Swapping side chains on a minibinder for a Bifidobacterium DUF304 protein

Our target is a DUF304 domain-containing protein from Bifidobacterium.

Target sequence: MNDQPLMDAGDIRLYANRVEMDSGFIFRKTNVYYYSDFYSINISGRWLTIKKSAMKNAVMLQFRNKKQAQEALSIINAHKV

Starting binder: MLSIKEQIAAQKEYVEELYNKGKISKDHYNMFMKLNEADNLKAAALSIVEELKKIDDEEYEKMSESEKEFQSFLLDILNHVIEELDDQ

Backbone model:
């Protein structure tokens, strides 16, 4: 618990190796998605779509605006092995 | 422990209250009900994600805070459904 996020968009926070996304009130957890697990990442407007494998469906990250989504994509691409 | 369908169904009264109070749009209400009534939960979730992606930045910025919060609520359910049923 001693790293700091490279980008903090509130519910979505990007670190050097992962993105953390807070759940709403139904599931009440922080989801962790490691960049090393990403098969593909696509951007559309303020959305990032992450596939964990060719056969798995995408996980959707909704940002406040297009600029935030573009910043997040840049961070992920810079730190993805 | 409740199944994913039971967890979604448990939210129906909350969603109906929001709609009846005018806090969410009919489109948001219909998206939830499509998910709640679906036989193929993963297919419905993927379809609803595609509907949400059609809402551009200008349209989203015009939405009320309650509508924006509901969209986050709905996306949380959709991502959970997709992840949990991905291998089934």
């Amino acid at each position: 618990m001693n790293d700091q996020p490279l980008m903090d968009a509130g519910d979505i926070r990007l670190y050097a190796n992962r993105v953390e996304m807070d759940s709403g009130f139904i599931f009440r957890k922080t989801n962790v998605y490691y960049y090393s697990d990403f098969y593909s990442i696509n951007i559309s407007g303020r959305w990032l779509t992450i596939k964990k494998s060719a056969m798995k469906n995408a996980v959707m990250l909704q940002f406040r605006n297009k600029k935030q989504a573009q910043e997040a994509l840049s961070i992920i691409n810079a730190h993805k092995v | 422990m409740l199944s994913i369908k039971e967890q979604i169904a448990a939210q129906k009264e909350y969603v109906e209250e929001l709609y009846n109070k005018g806090k969410i749009s009919k489109d948001h209400y219909n998206m939830f009900m499509k998910l709640n009534e679906a036989d193929n939960l993963k297919a419905a979730a993927l379809s609803i994600v595609e509907e949400l992606k059609k809402i551009d930045d200008e349209e989203y910025e015009k939405m009320s805070e309650s509508e924006k919060e509901f969209q986050s609520f709905l996306l949380d359910i959709l991502n959970h459904v997709i992840e949990e049923l991905d291998d089934q």

Every structure and binding outcome here is predicted by computer, and none has been measured.

We begin with L46→I/Y60→F/L75→F, which is predicted to be a weaker binder than the starting design, our baseline. Originally, binder L46 rests on target N57, Y60 on target R46, and L75 on target W47, M60 and Q62. The variant has no reliable docking position. Phenylalanine may crowd the space at 75, but any of the three swaps could be responsible.

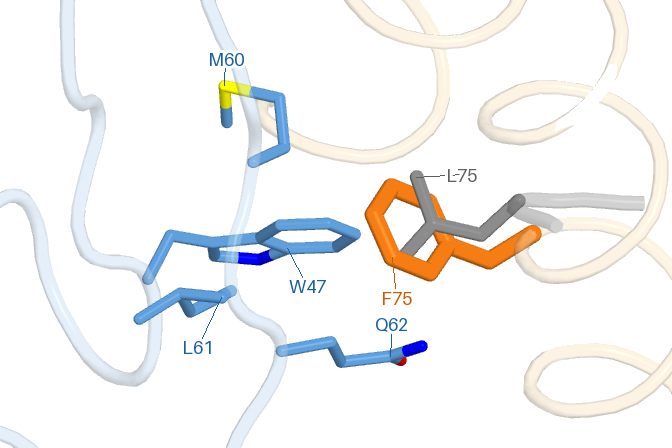
L75→F beside target W47, M60, L61 and Q62, with the old side chain in gray, the new in orange and the target in blue. These views use one predicted model apiece and draw its polar contacts as dashes; some don't hold up in repeat predictions, and the text doesn't count them.

Introduced into the binder, Q11→K/K53→M/S72→K improves predicted affinity. Position 11 still touches target I26. Methionine at 53 gives up target M60 but stays on W47, offering that ring an uncharged, greasy partner. Serine 72 only grazed target Q62, whereas lysine reaches a salt bridge with target D11. These changes plausibly outweigh binder D57's lost salt bridge to target R46, and the trio becomes the baseline.

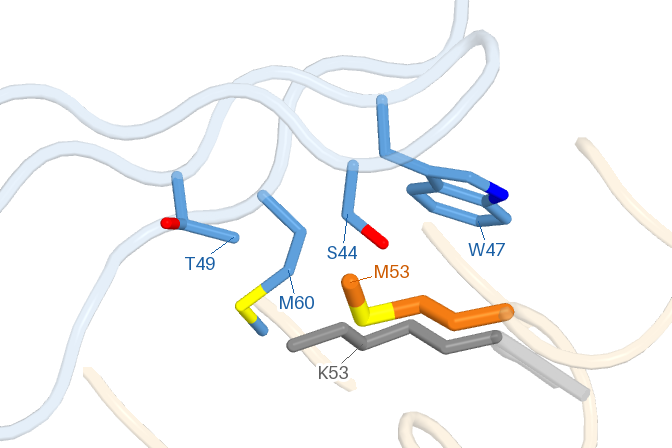
K53→M with target S44, W47, T49 and M60.

K11→F/F73→W seems to diminish affinity in the model. Binder position 11 moves from target I26 to F25, while position 73, which lay against both, now only brushes G24 and F25. This greasy target loop might seem to invite larger rings, but tryptophan apparently fits it less well.

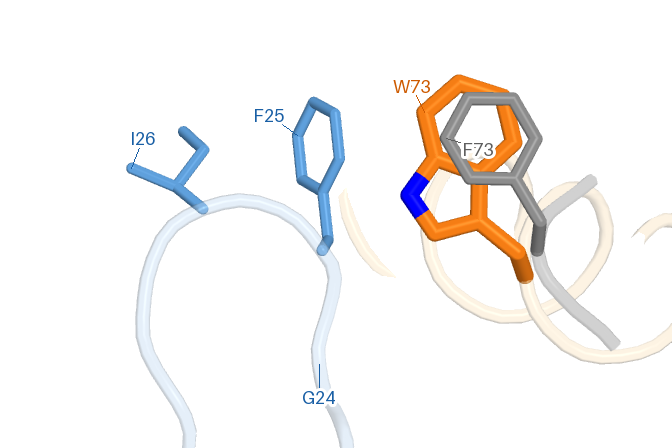
F73→W with target G24, F25 and I26.

With M53→W/D57→Q included, the binder is expected to underperform the baseline. M53 had covered target W47, while D57 touched target N65 and hydrogen-bonded to the backbone of K66. No dependable complex emerges, so we cannot tell whether added bulk or lost charge matters more.

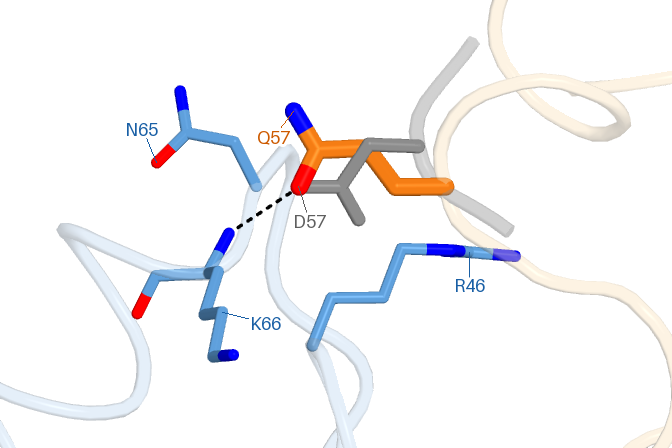
D57→Q with target R46, N65 and K66.

L46→N/N79→M is predicted to be a weaker binder. Position 46 lets go of target N57. Methionine at 79 lies against target V59 and M60, but cannot reproduce asparagine's hydrogen bond to the M60 backbone. A strand's exposed backbone generally favors a polar partner, which may explain part of the loss.

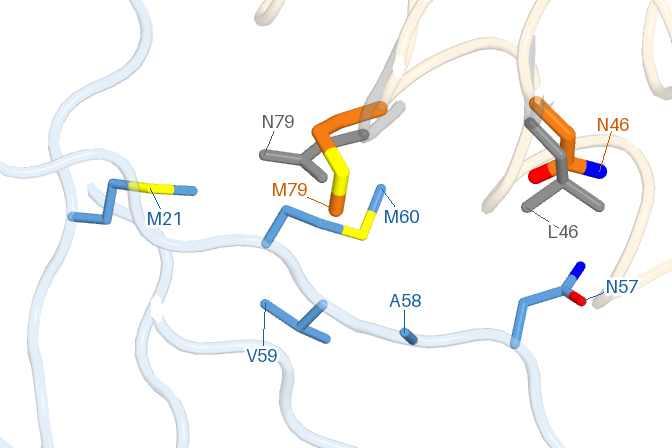
N79→M and L46→N with target M21, N57, A58, V59 and M60.

With I77→L/D87→Y, computed affinity is about conserved, and the baseline stays. Position 77 shifts from target I26 to F25, exchanging one hydrophobic neighbor for another. Tyrosine at 87 forfeits the salt bridge to target K56 and finds no lasting partner, suggesting that this bridge contributes little.

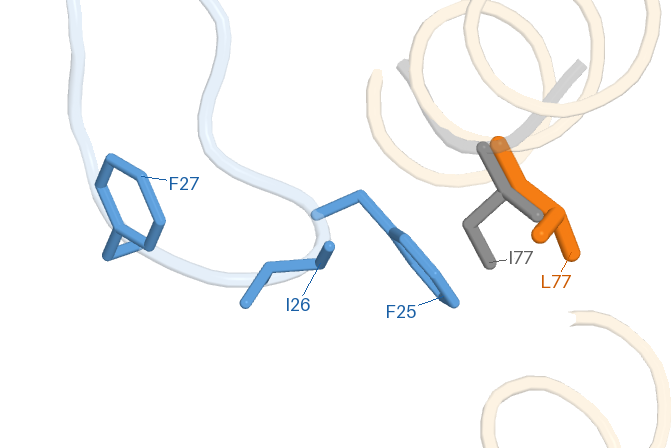
I77→L with target F25, I26 and F27.

E69→Q/E83→K seems to leave predicted affinity intact, so we keep neither swap. Binder position 69 has no stable target contact either way. E83 had hydrogen-bonded to target Y33 and leaned on V59, while lysine merely skims target K52. Tolerating a charge reversal suggests that this position is peripheral.

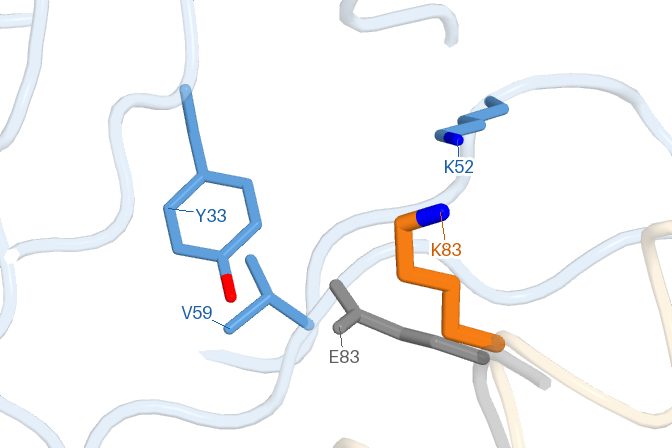
E83→K with target Y33, K52 and V59.

A binder carrying D57→Q/H80→I is expected to track the baseline closely, and does not replace it. Glutamine at 57 keeps target N65 but loses the bond to the K66 backbone, and position 80 moves from target F27 to F25. Because D57→Q is tolerated here, suspicion for the earlier M53→W/D57→Q result falls mainly on the tryptophan.

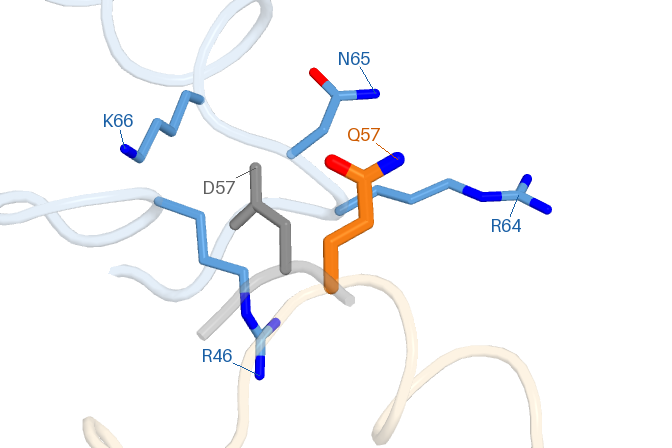
D57→Q with target R46, R64, N65 and K66.

K11→R/K42→R/E69→D is modelled as an equally effective binder, leaving the baseline in place. Each swap preserves charge. Arginine at 11 rests on target I26 as lysine did, position 42 loses only a glancing touch on target N57, and 69 remains uninvolved.

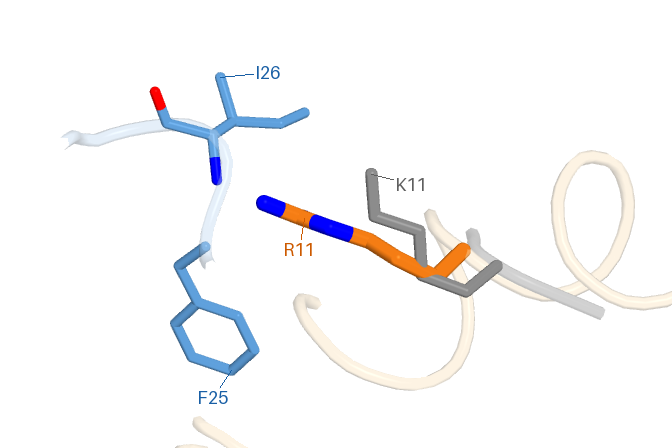
K11→R with target F25 and I26.

With K42→F/L75→Y, predicted affinity is compromised. Binder K42 hardly reached target N57, but L75 sat against target W47, and the variant cannot be placed with confidence. Both designs with an aromatic ring at 75 have lost a clear pose, hinting at limited room, though neither tests that swap alone.

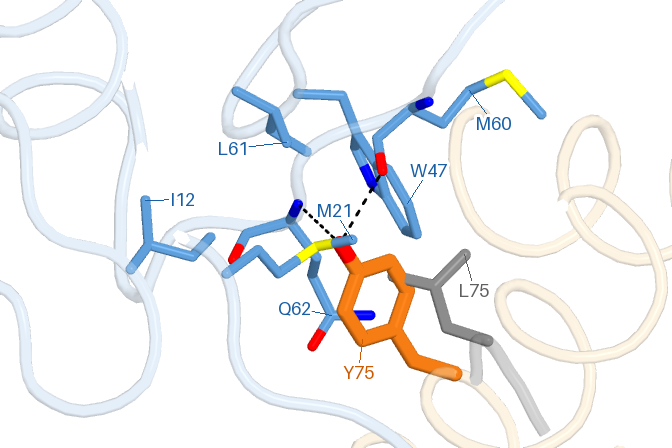
L75→Y with target I12, M21, W47, M60, L61 and Q62.

L52→Y/F73→S appears to leave modelled affinity unchanged, and the baseline stands. Tyrosine at 52 takes over leucine's contact with target W47. Serine at 73 gives up packing on target F25, keeps I26, and hydrogen-bonds to the backbone of S23, F25 and I26. Polar bonds to this loop may compensate for the missing ring.

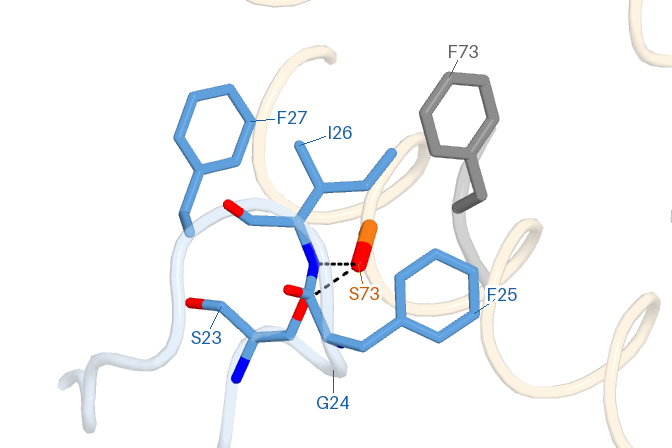
F73→S with target S23, G24, F25, I26 and F27.

As long as K11→L/E61→D/I77→V is included, we expect the binder to fall short of the baseline. Binder positions 11 and 77 both lose their hold on target I26, while 61 remains a marginal neighbor of target R64. The shorter side chains probably cannot reach the loop, and a restored salt bridge from binder D57 to target R46 does not rescue the design.

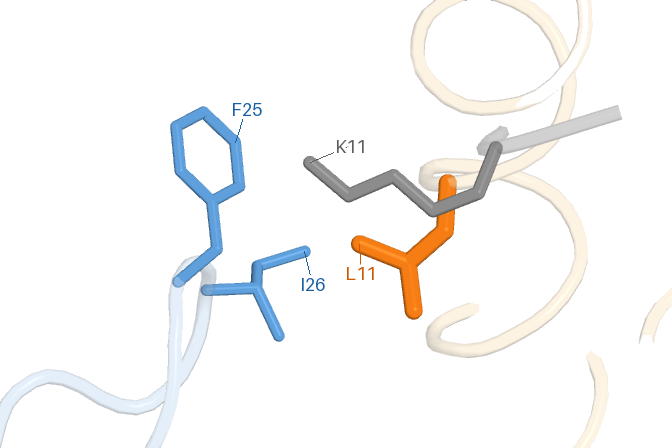
K11→L with target F25 and I26.

Q71→N/H80→E is predicted to be a stronger binder. The shorter amide at 71 hydrogen-bonds to target Q62 instead of R46, and position 80 moves from target F27 to F25. Binder I8 also settles onto F25, and K11 bonds to its backbone. A closer grip on that loop may explain the gain, despite lost salt bridges to target D11 and K56. Both swaps enter the baseline.

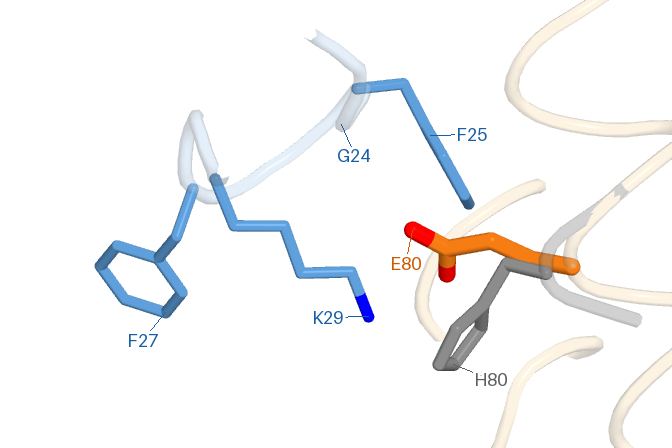
H80→E with target G24, F25, F27 and K29.

Introducing L75→V/D87→N improves computed affinity, giving us a new baseline. Valine at 75 releases target M60 but keeps W47 and Q62, and binder K72 regains its salt bridge to target D11. Position 87 has no persistent contact before or after. A smaller residue at 75 may let the helix seat better, although removing the charge at 87 could also contribute.

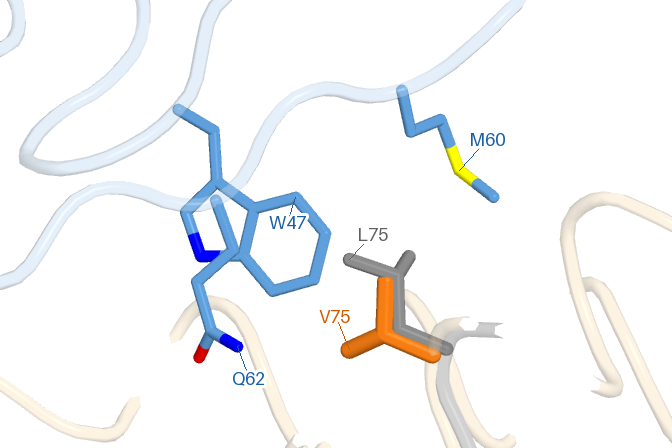
L75→V with target W47, M60 and Q62.

K11→Q/I55→M/L78→F seems to leave predicted affinity intact and is not carried forward. Glutamine at 11 still touches target F25 but loses I26 and the backbone bond. Position 55 binds target R46 through its own backbone, which the swap preserves. Phenylalanine at 78 packs against target M60 as binder N79 and I82 lose that packing, apparently an even trade.

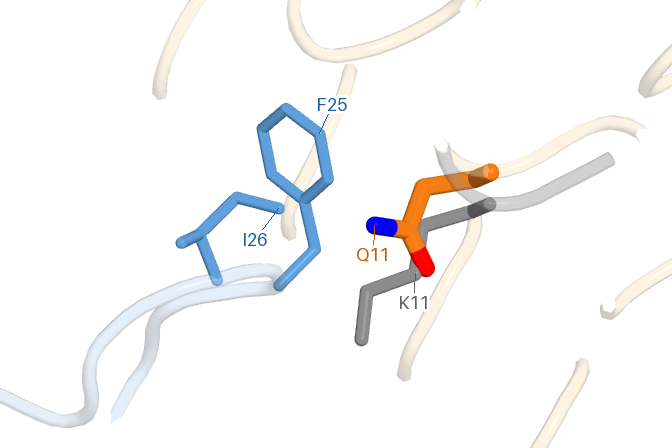
K11→Q with target F25 and I26.

With D57→R/L85→R, the binder is expected to underperform the baseline by a wide margin. D57 had nestled among target R46, N65 and K66, whereas L85 scarcely met target N57. No credible complex is found. Arginine at 57 would face positively charged neighbors, so repulsion is a likely cause, though the swap at 85 may share the blame.

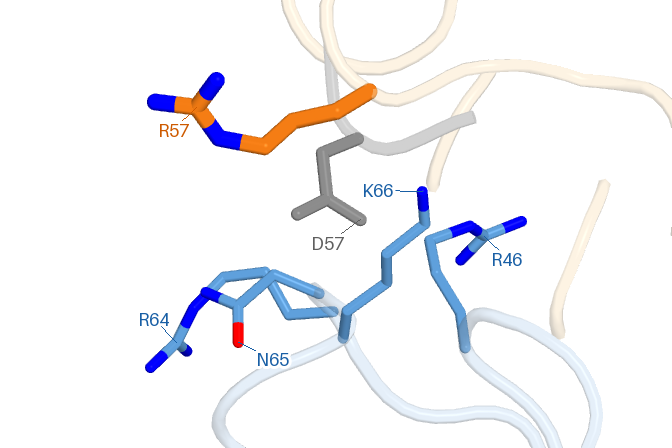
D57→R, overlaid on the baseline's pose, with target R46, R64, N65 and K66.

The best design overall therefore carries Q11→K/K53→M/Q71→N/S72→K/L75→V/H80→E/D87→N. It is predicted to bind far better than the start, with a confidently modelled interface.

Final binder: MLSIKEQIAAKKEYVEELYNKGKISKDHYNMFMKLNEADNLKAAALSIVEELMKIDDEEYEKMSESEKEFNKFLVDILNEVIEELDNQ

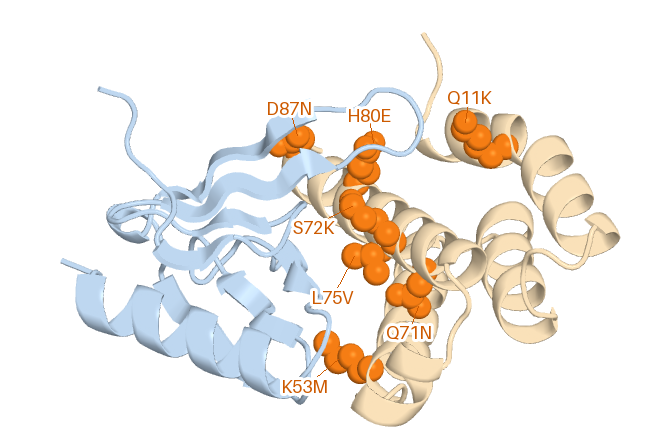
The final complex, with the target in pale blue, the binder in pale orange and the swapped side chains as orange spheres.

So what does this target want? The predictions favor hydrophobic cover for target W47 and M60, supplied by binder V49, L52, M53, V75 and I82, with a compact residue at 75. They favor surrounding target F25 with binder I4, Q7, I8, F73, I77 and E80, plus a long, polar-tipped side chain at 11. Around these patches, binder K72 pairs with target D11, N71 bonds to target Q62, and D76, N79 and D86 bond to the target backbone at G24, M60 and N57. Binder 57 suits aspartate or a neutral amide, while 69, 83 and 87 look forgiving.

The predictions argue against aromatic rings at binder 75, tryptophan at 53 or 73, arginine at 57, shortening 11 and 77 together, and giving up the hydrogen bond at 79. Since every design combines swaps, each of these lessons remains an inference.